Researcher: The target is a fibronectin type III domain-containing protein from Chitinophagaceae.

Target sequence: MKALILLTGIALFTSGFISNEFDRSSTAVEKKAKPSNQHFNYFRAHRMANDASLNWSVGNPMDAASFMILFSYDSQYWYEVETIPATGASVYKYRDVTCQPGTTHYKIVAIQKDLSTVESTVEVVKIVKRG

Starting minibinder: GMERLLREARDLRRRLLARMRARGRPSRRARAIFRELVYLLYNAENYSPAEFERRYRELAAAVRRFDQ

Predicted complex (target, then binder):
Amino acid sequence: MKALILLTGIALFTSGFISNEFDRSSTAVEKKAKPSNQHFNYFRAHRMANDASLNWSVGNPMDAASFMILFSYDSQYWYEVETIPATGASVYKYRDVTCQPGTTHYKIVAIQKDLSTVESTVEVVKIVKRG
Amino acid sequence: GMERLLREARDLRRRLLARMRARGRPSRRARAIFRELVYLLYNAENYSPAEFERRYRELAAAVRRFDQ
Repeated sequence: MKALILLTGIALFTSGFISNEFDRSSTAVEKKAKPSNQHFNYFRAHRMANDASLNWSVGNPMDAASFMILFSYDSQYWYEVETIPATGASVYKYRDVTCQPGTTHYKIVAIQKDLSTVESTVEVVKIVKRG
Repeated sequence: GMERLLREARDLRRRLLARMRARGRPSRRARAIFRELVYLLYNAENYSPAEFERRYRELAAAVRRFDQ
């Protein structure tokens, strides 16, 4: 999903990043020379009625460009609820109103301004269907 | 082409999510339609443009009927 978004989003912009001859050699410090030092201080998720409430904090808030909100039923296949822009804040809250009854796994992917990514830990939310 | 269809499908996902939030307590059907749209986008590379467009139009129609 994220690789497809990068390739399909902006054709003129991606042509510079698709230039594989220079990126493959990686002998020059041409772009991507300084990896992000981003990390999650925490990521927590809990049930809130029929929804999931997600909370996280990042250590380098000005390095973040956006956050992908991802869910899974098995921690193997991850689906995107949405991507929200970074605001420069260190702390974020997000309510997933799209979840269904049952067990849902969540993680956040921080997309850095340099386009590198950092993932949170996985949190699990269980919404019990009332029987 | 496929790029335009992907853009339209992502826009539909965004609009559906906004409607679900505005209603406050989305129904199980709304959540199911969202899931199917997310699955379509996740598997986009496995579709021909014609197959993708067909499924996309089915989901878009379901969104329109749901909100009417």

Modeller: None of these binders has been made or tested; structures and binding effects alike are predictions.

Researcher: The first round changes the binder's methionine 20 to isoleucine, arginine 21 to glutamine, phenylalanine 34 to tyrosine and leucine 41 to alanine. On helix 1, Met20 touches target Val97 and Thr98, while Arg21 bonds to target Glu82, Tyr94 and the Arg95 backbone. On helix 2, Phe34 meets target Val81 and Thr98; Leu41 has no steady partner. Is this a weaker binder?

Modeller: Yes, much weaker by prediction. No reliable pose emerges, and the four replacements cannot be judged separately.

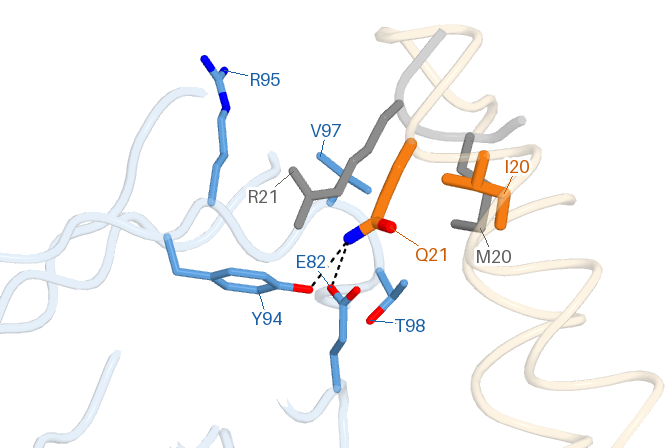
Arginine 21 to glutamine and methionine 20 to isoleucine near target Glu82, Tyr94 and Val97, with old side chains gray, new ones orange and target residues blue. Throughout, dashed lines are the polar contacts of just the one model drawn; only those that persist from model to model count as bonds in the text.

Researcher: Take arginine 13 to phenylalanine, proline 26 to leucine, phenylalanine 34 to tyrosine and arginine 64 to glutamate. Arg13, on helix 1, salt-bridges target Glu80; loop residue Pro26 touches target Val97; Arg64, on helix 3, lacks a partner. Can I order this without losing binding?

Modeller: No, predicted binding drops sharply, leaving no credible pose. Losing the charge pair with Glu80 may contribute.

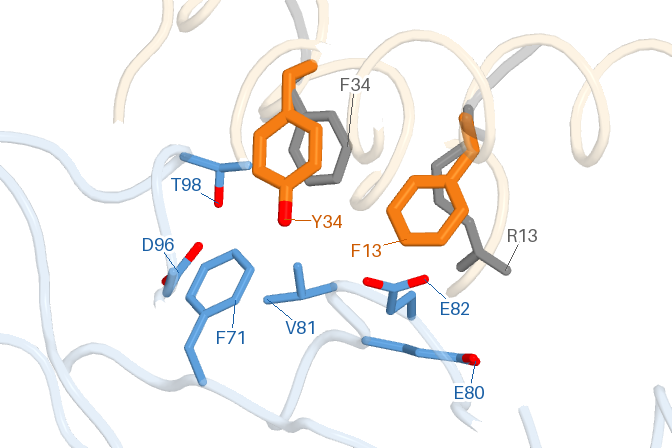
Arginine 13 to phenylalanine and phenylalanine 34 to tyrosine, overlaid on the earlier pose near target Glu80, Val81 and Thr98.

Researcher: Would arginine 13 to lysine alone, at that Glu80 contact, bind less well?

Modeller: No, better binding is anticipated. Lys13 hydrogen-bonds to the backbone of target Glu80 and Val81. It stays positive, and its smaller tip may suit the exposed strand backbone. This becomes the parent, the design that further replacements build on.

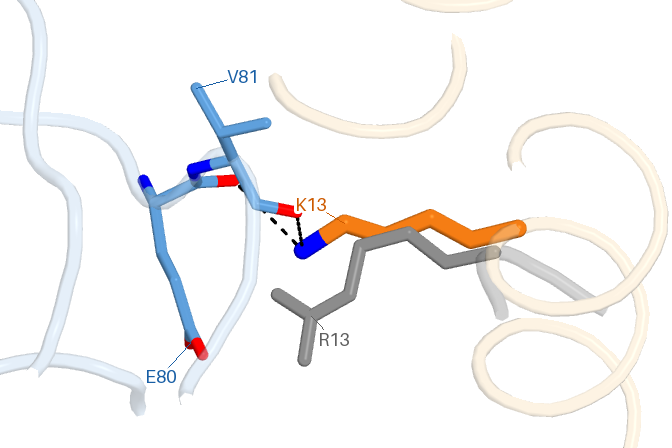
Arginine 13 to lysine beside target Glu80 and Val81.

Researcher: Consider leucine 6 to valine, lysine 13 to arginine, tyrosine 42 to histidine and asparagine 46 to glutamine. Tyr42, on helix 2, rests on target Tyr79, its backbone bonding to target Lys2; Leu6 and Asn46 lack steady partners. True or false: this favors binding.

Modeller: False; it is predicted to disfavor binding. The pose shifts, with Arg13 bonding to target Tyr79 and His42 meeting target Tyr73. Undoing the lysine replacement plausibly explains part of the loss.

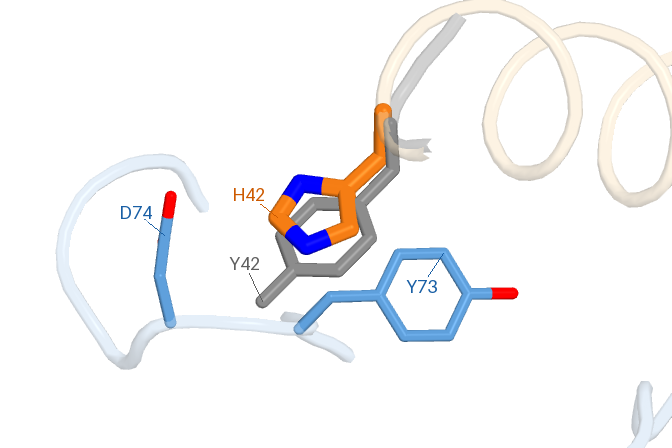
Tyrosine 42 to histidine near target Tyr73 and Asp74, with the old binder overlaid on the new pose.

Researcher: Is phenylalanine 34 to aspartate, where the ring lies against target Val81 and Thr98, a downgrade?

Modeller: Yes, a large predicted downgrade. The binder sits differently and Asp34 finds no steady partner. A short, charged side chain probably cannot substitute for a ring on this largely nonpolar patch.

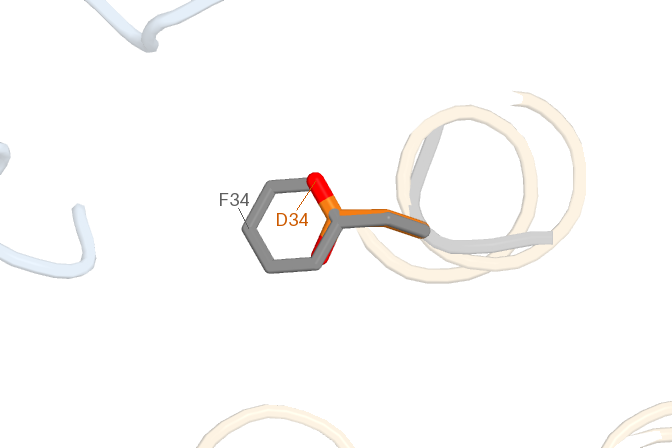
Phenylalanine 34 to aspartate, with the old binder overlaid on the new pose and no target residue close enough to draw.

Researcher: Now arginine 10 to glutamine, leucine 17 to phenylalanine, arginine 25 to serine and arginine 28 to glutamate. Leu17, on helix 1, touches target Glu82; Arg28, on helix 2, lies against the like-charged target Lys129; the others lack steady partners. Does this weaken the binder?

Modeller: Yes, greatly, in the prediction. Glu28 salt-bridges Lys129 and Phe17 reaches target Val81 and Thr98, but the pose shifts, and the binder's Lys13, Arg21 and Phe34 each lose a contact. The new interactions apparently come at the expense of established ones.

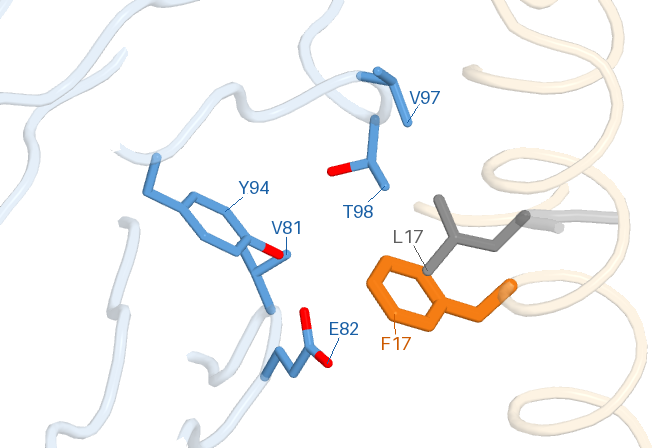
Leucine 17 to phenylalanine among target Val81, Glu82 and Thr98.

Researcher: Can I order valine 38 to alanine, tyrosine 39 to methionine, asparagine 43 to aspartate and serine 48 to threonine without losing binding? On helix 2, Val38 touches target Phe71 and Tyr79, and Tyr39 touches Tyr79; the others make no steady contact.

Modeller: Yes, predicted binding improves, making this the parent. Ala38 keeps Phe71, Met39 keeps Tyr79, and Asp43 and Thr48 remain unengaged. The binder's Arg35 gains a hydrogen bond to target Thr98, and its Tyr42 reaches target Tyr77. Less bulk may help the helix settle against the rings, though no single replacement can be credited.

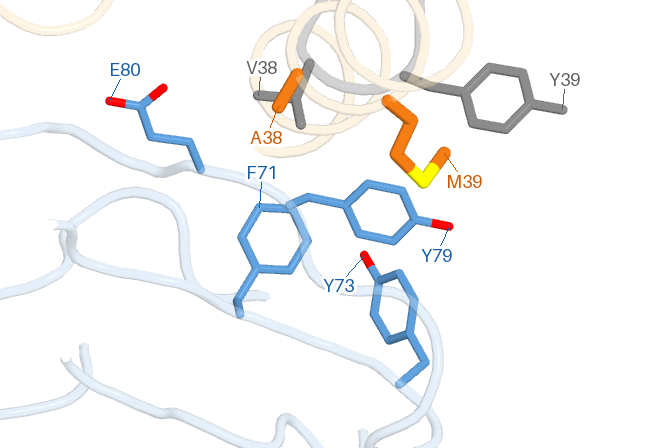
Valine 38 to alanine and tyrosine 39 to methionine near target Phe71, Tyr73 and Tyr79.

Researcher: Arg65, on helix 3, has no steady target contact. Would arginine 65 to asparagine bind less well?

Modeller: No, comparable binding is anticipated, probably because Asn65 is equally uninvolved. The binder's Arg35 trades hydrogen bonds with target Tyr73 and Thr98 for one with Thr104. The parent stays.

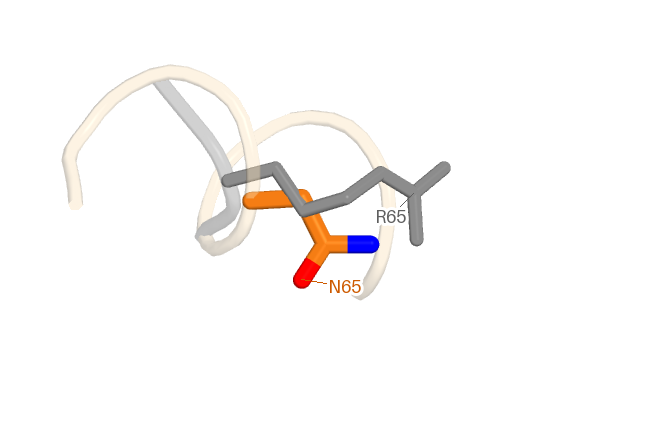
Arginine 65 to asparagine, with the old binder overlaid on the new pose and no target residue close enough to draw.

Researcher: Take arginine 21 to aspartate, alanine 32 to valine, arginine 35 to lysine and tyrosine 42 to leucine. Arg21 pairs with target Glu82. On helix 2, Ala32 grazes target Gln100, Arg35 bonds to target Tyr73, Asp96, Thr98 and Tyr106, and Tyr42 touches target Tyr77 and Tyr79. True or false: this favors binding.

Modeller: False; predicted binding falls steeply and the pose shifts. Val32 contacts Gln100 and Leu42 keeps Tyr79. Lys35 retains Asp96 and Thr98 but loses both tyrosines, while Asp21 merely brushes target Val97. Lysine's narrower bonding reach and an acid near Glu82 are both plausible causes.

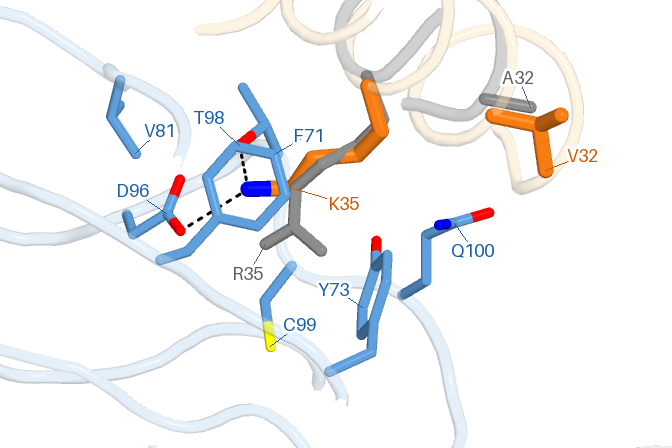
Arginine 35 to lysine and alanine 32 to valine near target Tyr73, Asp96, Thr98 and Gln100.

Researcher: Is tyrosine 42 to glycine, at that contact with target Tyr77 and Tyr79, a downgrade?

Modeller: No, a predicted upgrade, and the new parent. Gly42 hardly meets Tyr79, but the binder's Met39 gains target Phe71 and Tyr73, and its Asp43 hydrogen-bonds to Tyr79. Removing the ring seems to let its neighbours fit better.

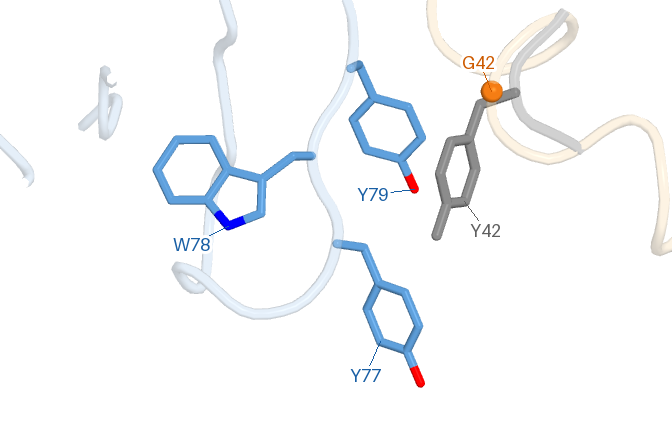
Tyrosine 42 to glycine near target Tyr77, Trp78 and Tyr79.

Researcher: Ala38 sits against target Phe71. Does alanine 38 to glutamate make a weaker binder?

Modeller: Yes, far weaker by prediction, with no dependable pose. The likely problem is forcing a longer, charged side chain against an aromatic surface.

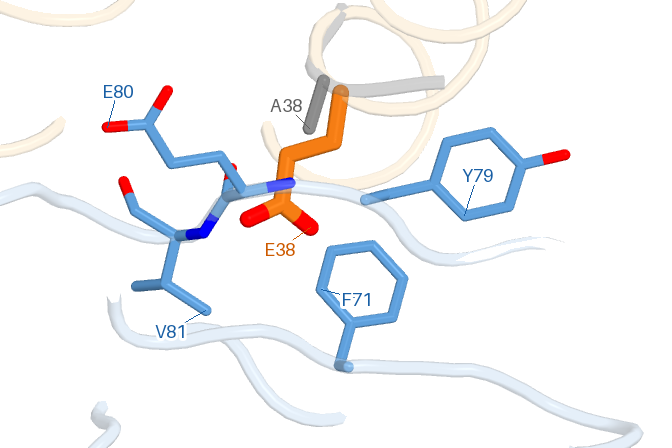
Alanine 38 to glutamate, overlaid on the earlier pose near target Phe71, Tyr79 and Val81.

Researcher: Can I safely order phenylalanine 34 to tyrosine alone, at the contact with target Val81 and Thr98?

Modeller: Yes, predicted binding holds steady. Tyr34 keeps Thr98 and hydrogen-bonds to the Val81 backbone, so either ring appears to serve. It probably wasn't the sole cause of the first two rounds' losses. The parent keeps phenylalanine.

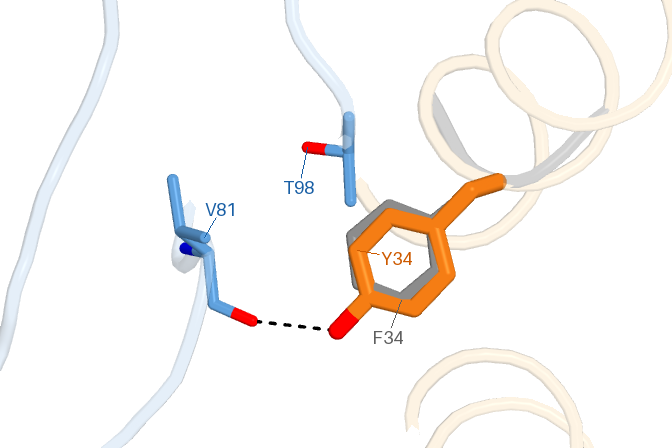
Phenylalanine 34 to tyrosine near target Val81 and Thr98, with the old binder overlaid on the new pose.

Researcher: Asp43, on helix 2, touches and hydrogen-bonds to target Tyr79. Would aspartate 43 to asparagine bind less well?

Modeller: No, similar binding is anticipated. Asn43 only skims Tyr79, suggesting that the hydrogen bond contributes little. The parent is unchanged.

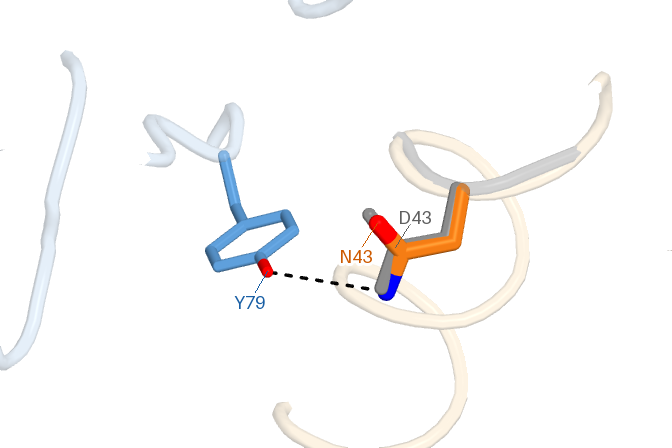
Aspartate 43 to asparagine beside target Tyr79, with the old binder overlaid on the new pose.

Researcher: Consider lysine 13 to leucine, arginine 28 to lysine, glycine 42 to serine and aspartate 43 to asparagine. Lys13 bonds to target Glu80, Arg28 grazes target Gln100 and Arg130, and Gly42 and Asp43 face target Tyr79. True or false: this favors binding.

Modeller: False; a large loss is predicted. The pose shifts, and although Ser42 bonds to the Glu80 backbone, Leu13, Lys28 and Asn43 make only glancing contacts. The binder's Arg35 and Met39 both lose target Tyr73. Since Asn43 alone is tolerated, suspicion falls on the others, including the lost charge at 13.

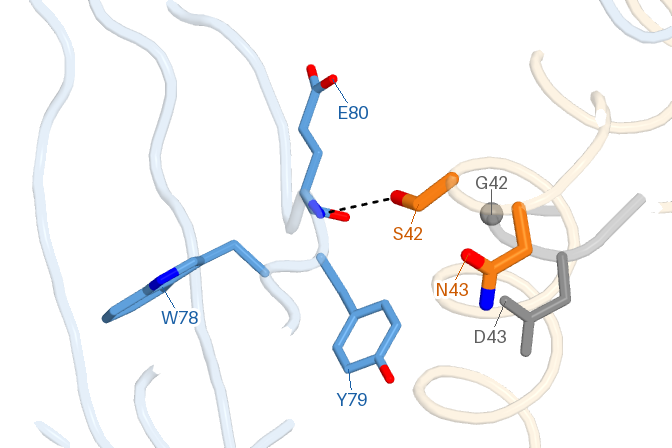
Glycine 42 to serine and aspartate 43 to asparagine near target Trp78, Tyr79 and Glu80.

Researcher: What about arginine 21 to isoleucine, arginine 28 to lysine, phenylalanine 34 to leucine and alanine 38 to phenylalanine? On the target, Arg21 holds Glu82 and Tyr94, Arg28 skims Gln100, Phe34 covers Val81 and Thr98, and Ala38 touches Phe71. Is this a downgrade?

Modeller: Yes, a severe one by prediction. Phe38 spans Phe71, Val81 and Thr98, but Leu34 keeps only Thr98, Ile21 loses its polar bonds, and Lys28 nears the positive target Lys129. The binder's Met20 also loses its contacts. Bulk at 38 may disturb the surrounding fit, though it isn't isolated here.

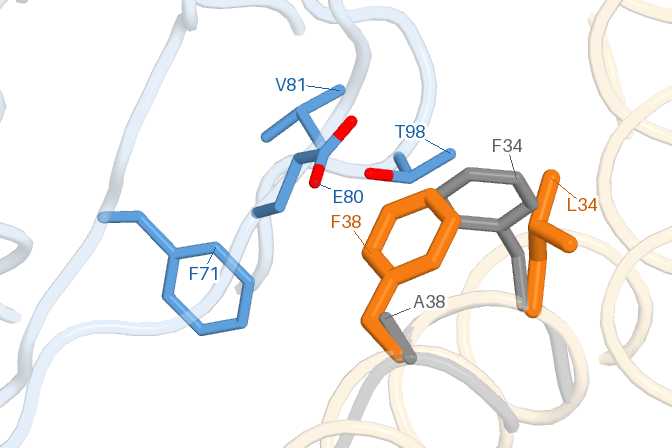
Alanine 38 to phenylalanine and phenylalanine 34 to leucine near target Phe71, Val81 and Thr98, with the old binder overlaid on the new pose.

Researcher: Leu17 rests on target Glu82. Does leucine 17 to arginine weaken the binder?

Modeller: Not weaker, just equivalent in the prediction. Arg17 salt-bridges Glu82 and bonds to the target's Val81 backbone, while the binder's Met39 loses target Tyr73. The cost of shedding water may offset the new bonds. The parent keeps leucine.

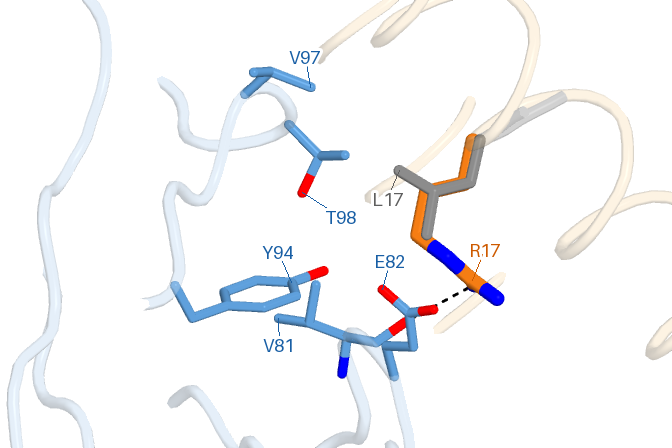
Leucine 17 to arginine near target Val81, Glu82 and Tyr94.

Researcher: Ala32 only brushes target Gln100. Can I order alanine 32 to arginine without losing binding?

Modeller: Yes, binding is expected to hold, although the binder's Met20 loses target Val97. Arg32 likewise just brushes Gln100, probably leaving its extra length in solvent. It isn't carried forward.

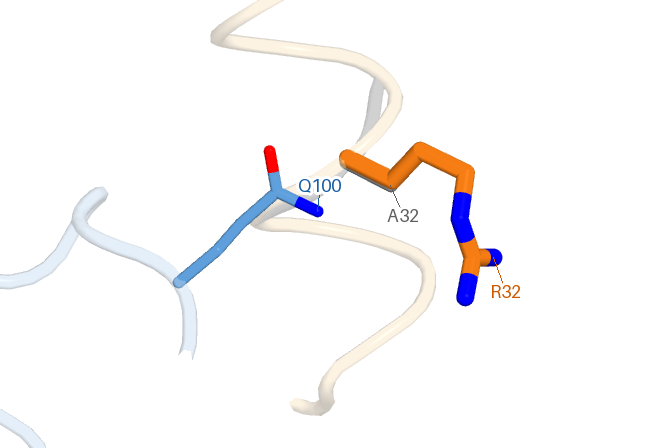
Alanine 32 to arginine beside target Gln100.

Researcher: Would arginine 21 to glutamine alone bind less well? The arginine bonds to target Glu82, Tyr94 and the Arg95 backbone.

Modeller: No, comparable binding is anticipated. Gln21 still hydrogen-bonds to Glu82 and Tyr94, suggesting that those bonds matter more than the charge. The parent stays.

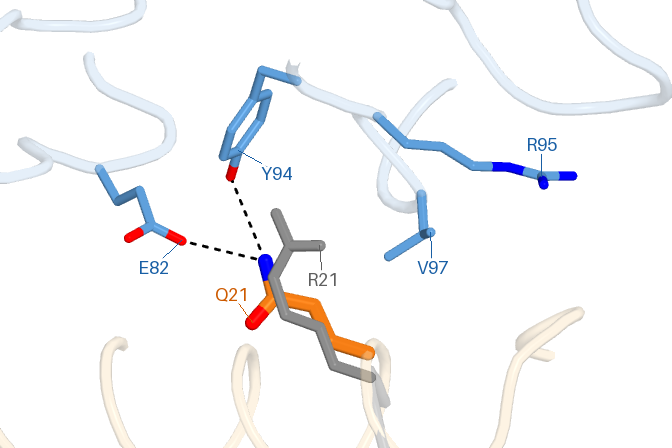
Arginine 21 to glutamine near target Glu82, Tyr94 and Arg95.

Researcher: Arg31, on helix 2, salt-bridges target Asp51 and bonds to the backbone of target loop residues Asn50, Val97 and Cys99. True or false: arginine 31 to glutamate favors binding.

Modeller: False; it is predicted to disfavor binding strongly, and no convincing pose remains. Glutamate cannot donate hydrogen bonds to backbone carbonyls and would presumably repel Asp51.

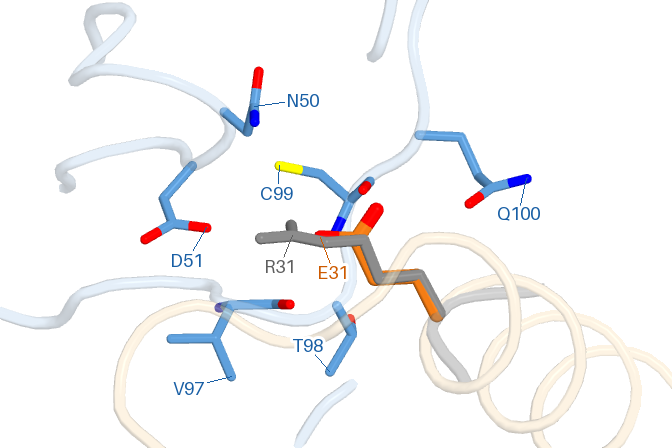
Arginine 31 to glutamate, overlaid on the earlier pose near target Asn50, Asp51, Val97 and Cys99.

Researcher: Which design is best overall?

Modeller: The parent from round ten, carrying Lys13, Ala38, Met39, Gly42, Asp43 and Thr48. It is predicted to bind far better than the start, with a confidently modelled interface.

Final sequence: GMERLLREARDLKRRLLARMRARGRPSRRARAIFRELAMLLGDAENYTPAEFERRYRELAAAVRRFDQ

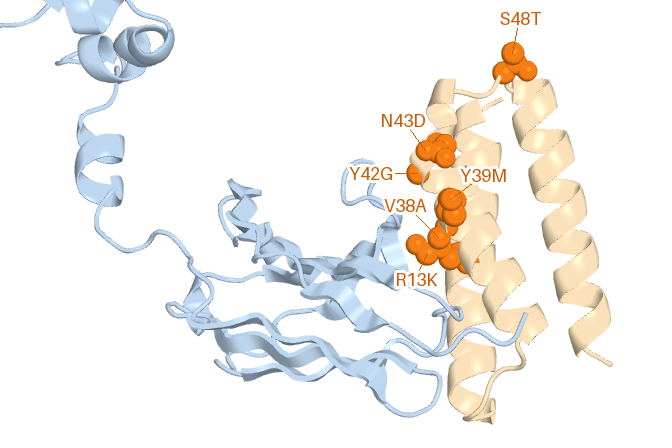
The final complex, with the target pale blue, the binder pale orange and side chains that differ from the start as orange spheres.

Researcher: What does this target want from a binder?

Modeller: The predictions favor arginine at binder position 31, linking target Asp51 to the loop backbones. Arg35 makes a similar network around target Asp96, though it is never replaced alone. On helix 1, they favor lysine at 13 for target Glu80, and arginine or glutamine at 21 for target Glu82 and Tyr94; 17 accepts leucine or arginine.

Among the packing contacts, Met20 and Pro26 cover target Val97, and phenylalanine or tyrosine at 34 suits target Val81 and Thr98. Facing the target's aromatic rings, the favored combination is a small Ala38, a flexible Met39 and a Gly42 that leaves room. Positions 32, 43 and 65 tolerate the single replacements tried. Avoid acids at 31, 34 and 38, and be wary of new contacts that displace established ones.